The target is a HEPN domain-containing protein.

Target sequence: MDYKEVVMYWKKTAEHDFDTMLGLKKLKRYSDCLFFGHIVLEKILKALVVKITKKQSPRIHDLVRLHDLAKLNLSEEYILFLKEVNNFNIATRYPDFKLQFYQVCTRDFTEGYYKRIVALYEMLCQKLK

Starting nanobody (VHH), numbered sequentially along the chain: DVQLVESGGGLVQAGGSLRLSCAASGFTSNSDIMYWGRQAPGKGREWVSGILSSGVPLAYASSVKGRFTISRDNAKNTLYLQMNNLKPEDTALYYCARVIQGDDDIAYWGQGTQVTVSS

Computed backbone of the complex, before any changes:
């Protein structure tokens, strides 16, 4: 498969999951919304990794590692944010955390991260062009 | 090579306080979730509390809410549990755990530190 087709695959699947994230927020499924926020950023970062390396993206969920592989050199503020978003993937997948994480994900908590995820996603989409 | 070393346990009278520490070493994490669990003799493991890498606490077990406080110092890679107004039913082996998101999500466990609360 040509690497440009792989880039488009990751971009299109990120767009699909972005729509899902929006729907989950509207349904007030806040923890699931943030989980999909991680997935959306993961997929767009994988597209950027494939664009720069011209190779298949590695099977990883760590957004900071994907950022580094994509050679984006974003500011420290963005790196710290990616570290925080990584927690949403872990917290929803491990049984020990899941119910406790649901309680943390209030409307206000979720809205703050949601807006930052959307803004970062849009910026990363522009870098893909 | 991740190691978790708990400390600060001991024998204390009911109503007393202890502060547990868990020092993490041997690995630089891009992000993690840490938590405290406990296991009393003849009982299964019980969740106590957890904390996100940002320092936001997860929910406390109802049996300890209001008495225990979880915190972390990311500069020292250390997790804390401040335990106040201890009760005999808090007697347990307290262990810390760390879940690191990486290529393979990996959970690490400490050996635990014993807390014994006498009446």
């Amino acid at each position: 498969m040509d690497y440009k087709e792989v880039v488009m695959y990751w971009k299109k699947t990120a767009e699909h999951d972005f729509d899902t994230m929006l729907g989950l927020k509207k349904l007030k499924r806040y923890s699931d919304c943030l989980f999909f926020g991680h997935i959306v950023l993961e997929k767009i970062l994988k597209a950027l990794v494939v664009k720069i390396t011209k190779k298949q993206s590695p099977r990883i969920h760590d957004l900071v590692r994907l950022h580094d592989l994509a050679k984006l050199n974003l500011s420290e503020e963005y790196i710290l944010f990616l570290k925080e978003v990584n927690n949403f993937n872990i917290a929803t997948r491990y049984p020990d955390f899941k119910l406790q994480f649901y309680q943390v994900c209030t409307r206000d908590f979720t809205e703050g991260y949601y807006k930052r995820i959307v803004a970062l996603y849009e910026m990363l989409c522009q870098k893909l062009k | 090579d991740v190691q978790l070393v708990e400390s600060g346990g001991g024998l204390v009278q009911a109503g007393g306080s202890l502060r547990l520490s868990c020092a993490a070493s041997g690995f630089t994490s891009n992000s993690d979730i840490m938590y405290w669990g406990r296991q009393a003799p003849g009982k299964g493991r019980e969740w106590v509390s957890g904390i996100l890498s940002s320092g936001v606490p997860l929910a406390y077990a109802s049996s300890v809410k209001g008495r225990f406080t979880i915190s972390r110092d990311n500069a020292k890679n250390t997790l804390y549990l401040q335990m106040n107004n201890l009760k005999p039913e808090d007697t347990a082996l307290y262990y810390c755990a760390r879940v690191i998101q990486g290529d393979d999500d990996i959970a690490y466990w400490g050996q635990g530190t014993q807390v014994t609360v006498s009446s």

Every structure and binding outcome described here was predicted by computation, and none was measured.

Round 1 combined I33→N in CDR1 with D103→W in CDR3, and predicted binding was weaker than for the starting design. The pair replaced a hydrophobic side chain with a polar one and a small acid with a large aromatic. Neither design could be placed on the target with confidence, so no contacts explained the result. The starting design remained the parent, the best design so far and the basis for further changes.

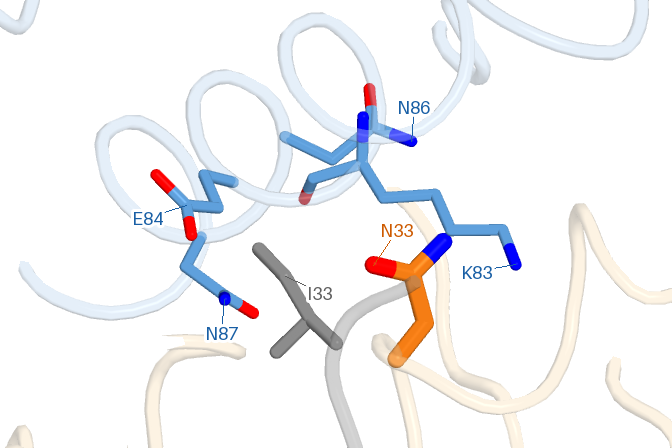
Binder change I33→N near target K83, E84, N86 and N87, with the parent laid onto the variant's pose, the old side chain in gray, the new one in orange and target residues in blue. In every panel, a dashed line is a polar contact in that particular model; a bond that most other predictions lack is treated as absent in the text.

Round 2 introduced N30→D in CDR1, which left predicted binding about the same. Aspartate kept the size of asparagine while adding a negative charge. The binder's placement was still uncertain, and the change was not kept.

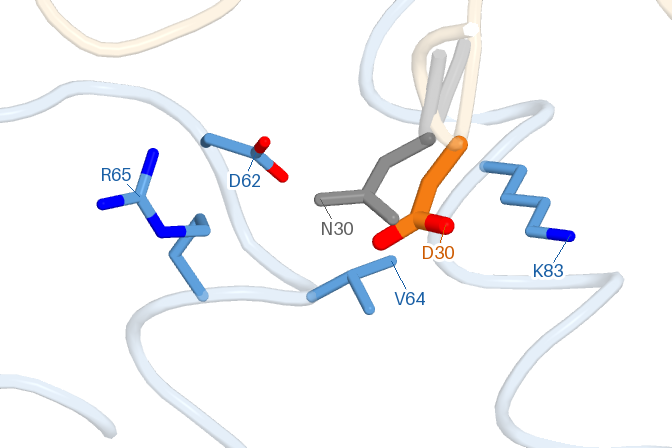
Binder change N30→D, with target D62, V64, R65 and K83.

In round 3 the same position received N30→E, and the variant was about as likely to bind as the parent, by the model. The longer acid also failed to produce a well-defined complex. Negative charge here appeared to offer nothing at either length, and N30 stayed.

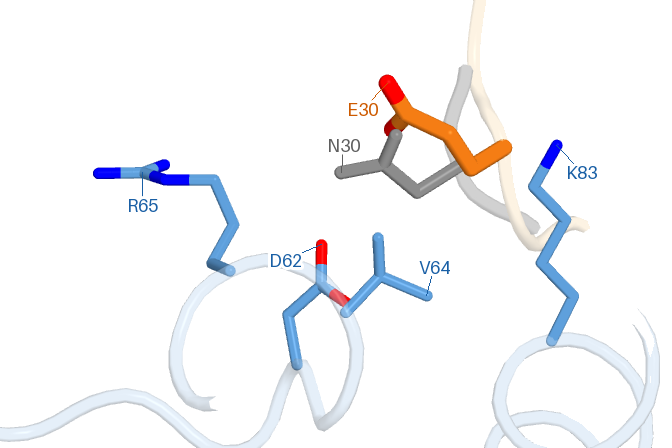
Binder change N30→E, with target D62, V64, R65 and K83.

Round 4 made L58→Y in CDR2, a change expected to reduce affinity. Tyrosine is bulkier and more polar than leucine, but without a reliable structure for either complex, the loss could not be traced to a contact. Leucine was retained.

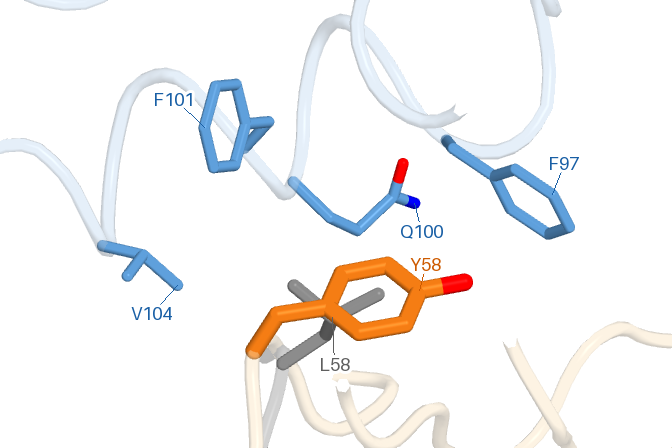
Binder change L58→Y beside target F97, Q100, F101 and V104.

Round 5 paired L52→M in CDR2 with I106→K in CDR3. Predicted binding was stronger, and the binder now took up a defined position on the target. Its M52 lay against target N87 and F101, both in helices, whereas its K106 made no consistent contact. A flexible, unbranched methionine may have fitted between those two residues better than leucine, and lysine may have suited an exposed site better than isoleucine. The changes were not tested singly, so the gain belonged to the pair, and both passed into the new parent.

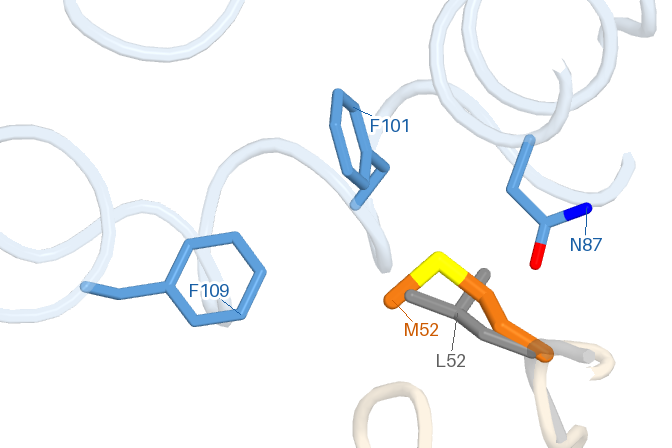
Binder change L52→M, with target N87, F101 and F109.

In round 6, P57→T in CDR2 was predicted to stabilize the complex. Proline and threonine each only grazed target V104, so local contacts did not account for the gain. Farther away, binder Q101 in CDR3 began to pack against target D62. Releasing the backbone from the proline ring may have let the binder settle a little differently. T57 was carried forward.

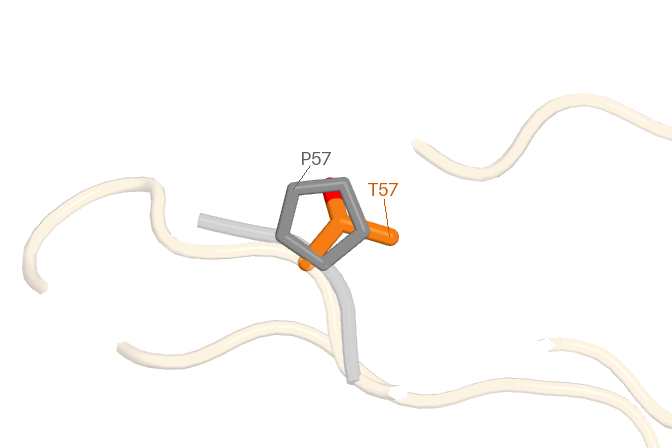
Close-up of binder change P57→T.

Round 7 combined S31→G in CDR1 with M52→L in CDR2, and the variant was less likely to bind, by the model. In the parent, binder S31 hydrogen-bonded to the backbone of target K83 and both bonded to and packed against target N86. Glycine, lacking the hydroxyl, only brushed target K83, N87 and I90. Leucine at binder position 52 still met target N87 but no longer reached F101.

The backbones of binder N30 and D32 gained hydrogen bonds to target N86 and N87, respectively, which apparently did not make up for the lost side-chain contacts. Either change could have caused the decline, and neither was kept.

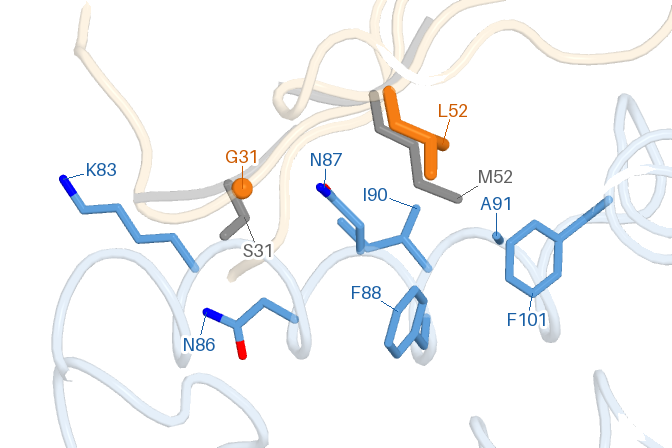
Binder changes S31→G and M52→L, with target residues including K83, N86, N87, I90 and F101.

Round 8 tested T57→Y in CDR2, and predicted binding was far weaker. Threonine had made only glancing contact with target V104, yet with tyrosine the binder could no longer be placed reliably. A large ring may have crowded the target or disturbed the CDR2 loop, which suggested that even a position with little contact could have a size limit. The parent kept T57.

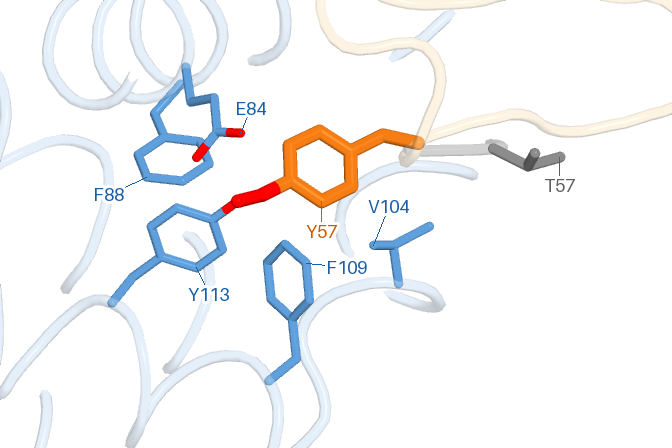
Binder change T57→Y, with target E84, F88, V104, F109 and Y113.

The change in round 9 was Y35→E in CDR1, and it was predicted to destabilize the complex severely. Binder Y35 had hydrogen-bonded to target D96 and rested against D96 and F97, both in a loop. With glutamate, no dependable binding arrangement remained. The likely reasons were the loss of a ring beside target F97 and the arrival of a negative charge beside the acidic D96. The change was discarded.

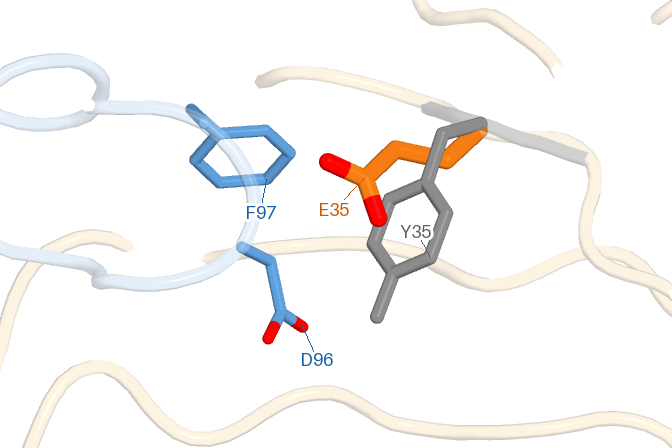
Binder change Y35→E near target D96 and F97, with the variant laid onto the parent's pose.

Round 10 introduced V56→F in CDR2, which was expected to reduce affinity. Valine had packed against target F109, and phenylalanine kept that contact while adding target V104. The contacts alone therefore did not explain the loss. The larger ring may have been awkward to accommodate on this helical surface, and V56 stayed in the parent.

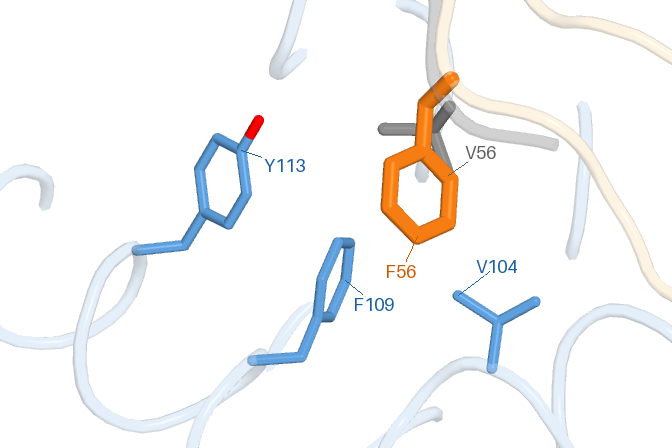
Binder change V56→F, with target V104, F109 and Y113.

In round 11, D32→G in CDR1 made the design much less likely to bind, by the model. Aspartate had touched target N87 and I90 only lightly, but its removal left the binder's position unresolved. Such slight contacts were a poor explanation for so large an effect. Glycine may instead have loosened the loop that presented binder S31 and I33 to the target. D32 was retained.

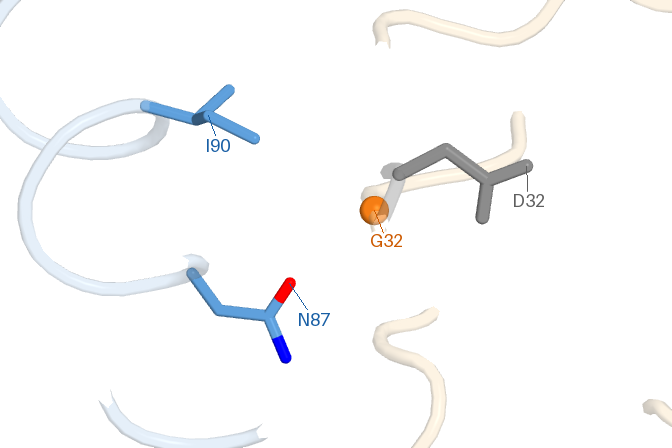
Binder change D32→G beside target N87 and I90.

Round 12 joined Y35→K in CDR1 to M52→Q in CDR2, and predicted binding was much weaker. In the parent, binder Y35 had engaged target D96 and F97, and binder M52 had lain against target N87 and F101. The variant gave no trustworthy structure of the complex. Lysine could in principle have paired with target D96, but both changes put more polar side chains beside a target phenylalanine, which probably cost hydrophobic packing. Their separate effects were unknown, and the parent was unchanged.

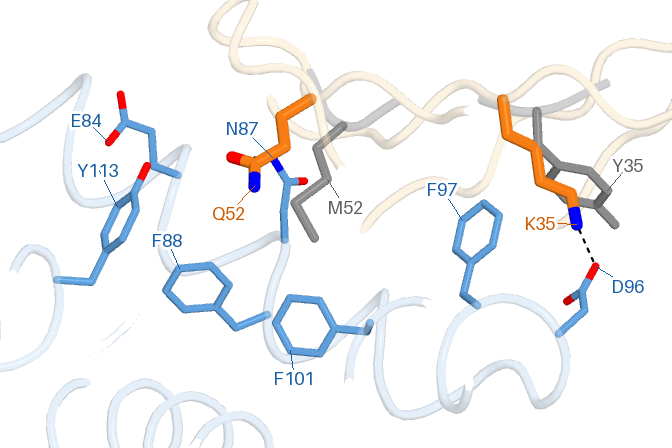
Binder changes Y35→K and M52→Q, with target residues including N87, D96, F97 and F101.

Round 13 made two changes in CDR3, D103→E and A107→Y, which together were expected to leave affinity about the same. Binder D103 had packed against target I60 and formed a salt bridge with target R65, whereas glutamate held no lasting contact. Binder A107 had only skimmed target Y94, whereas tyrosine packed against target Y94 and D96 and hydrogen-bonded to D96. Target N87 also gained hydrogen bonds from binder D32 and S54. The gains and losses may have roughly cancelled, and neither change was adopted.

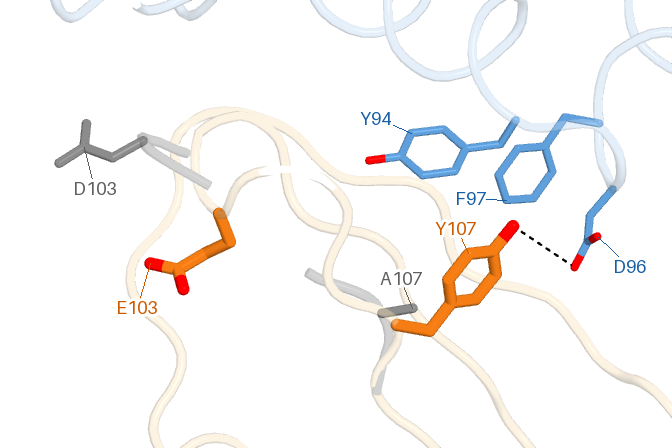
Binder changes D103→E and A107→Y, with target Y94, D96 and F97 and the parent laid onto the variant's pose.

Round 14 introduced V99→A in CDR3, and predicted binding was stronger. Valine had packed against target I90, Y94 and F97, and alanine kept the contacts with the aromatic residues while giving up I90. New hydrogen bonds appeared around it, from the backbones of binder I100 and K106 to target Y94 and from binder Q101 to target H38. Trimming the branched side chain plausibly let CDR3 sit closer and make these polar contacts. This variant became the parent.

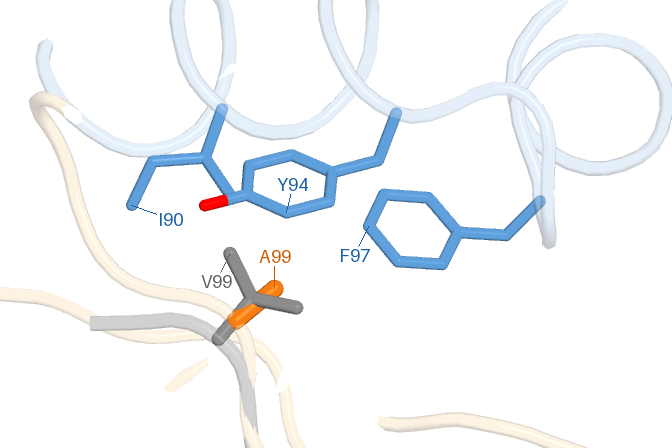
Binder change V99→A, with target I90, Y94 and F97.

Round 15 paired V56→W in CDR2 with K106→W in CDR3, and the combination was predicted to destabilize the complex greatly. Binder W56 still packed against target F109 and added a hydrogen bond to target Y113. Binder W106, however, made only faint contact with target Y94, where the backbone of K106 had formed a hydrogen bond, and binder Q101 stopped packing against target D62. The two bulky rings may have displaced CDR3, although the loss could not be assigned to either alone. Both changes were dropped.

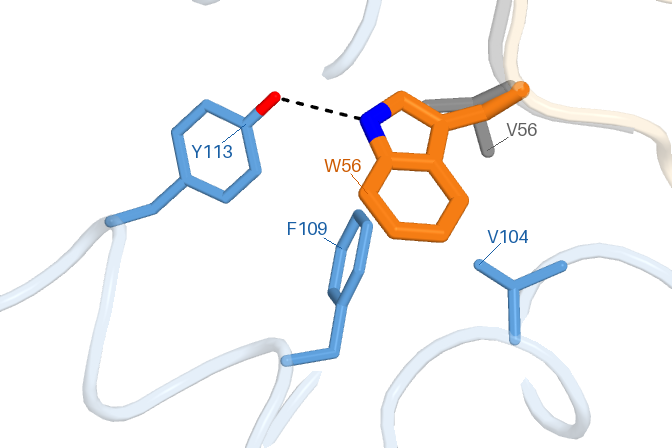
Binder change V56→W, with target V104, F109 and Y113.

In round 16, S53→Y in CDR2 was expected to reduce affinity. Serine had hydrogen-bonded to target N87, while tyrosine bonded to that residue through its backbone and leaned against target K83. Other contacts shifted too: the packing of binder S31 moved from target N86 to K83, binder D32 and I33 gained contacts with target N87, and binder L58 lost its packing against target F101. Making room for the ring may have pulled the neighbouring residues into a poorer fit. S53 was retained.

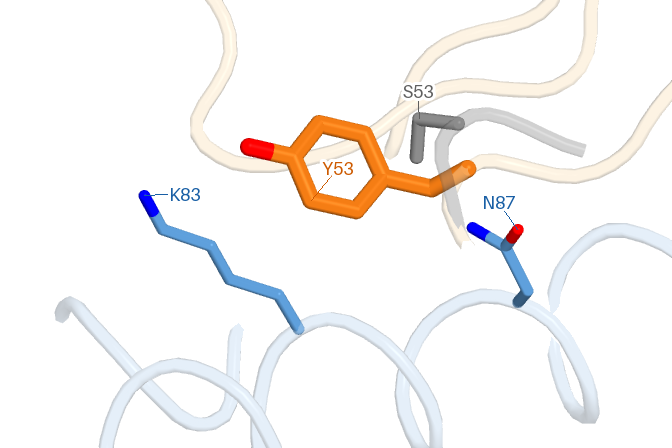
Binder change S53→Y beside target K83 and N87.

The best design of the series was the round 14 variant, which carried L52→M, P57→T, V99→A and I106→K. Its predicted binding was far stronger than that of the starting design, and its interface was modelled with moderate confidence.

Final sequence: DVQLVESGGGLVQAGGSLRLSCAASGFTSNSDIMYWGRQAPGKGREWVSGIMSSGVTLAYASSVKGRFTISRDNAKNTLYLQMNNLKPEDTALYYCARAIQGDDDKAYWGQGTQVTVSS

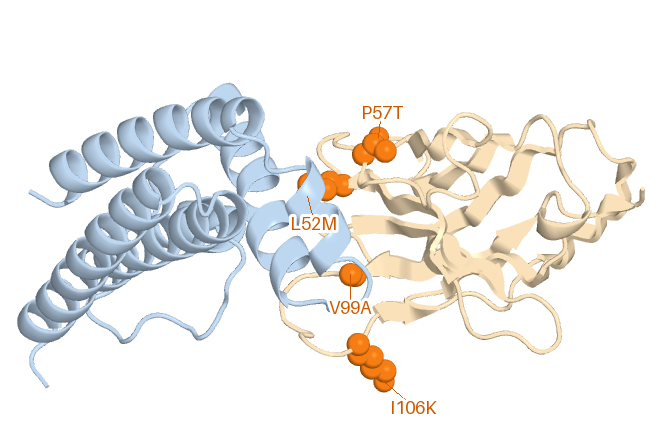
The whole final complex, with the target in pale blue, the binder in pale orange and the side chains that differ from the starting design as orange spheres.

Overall, the predictions favored a binder that covered the target's hydrophobic residues with closely fitting side chains. Binder Y35 supplied a ring for target F97 and a hydroxyl for target D96, and binder I33 and framework W47 also packed against F97. Medium-sized hydrophobic residues, binder M52 and L58, met target F101, and the compact binder V56 met target F109. Small polar side chains suited the target's helical stretch from K83 to N87, where binder S31, S53 and S54 formed hydrogen bonds, while binder N30 bonded to target D62. In CDR3, alanine was favored over valine at position 99, accompanied by backbone bonds from binder I100 and K106 to target Y94 and by bonds from binder Q101 to target H38, H61, N86 and N89. Several of these positions, including binder W47, S54 and Q101, were never varied, so their roles rested on modelled contacts alone.

The predictions disfavored large aromatics at binder positions 53, 56, 57 and 58, an acid in place of Y35 and glycine in place of D32. Lysine at 35, glycine at 31 and tryptophan at 106 fared poorly too, though each was tested only as part of a pair. Added bulk often brought new contacts without stronger predicted binding, and the model preferred modest side chains that preserved the existing packing and hydrogen bonds.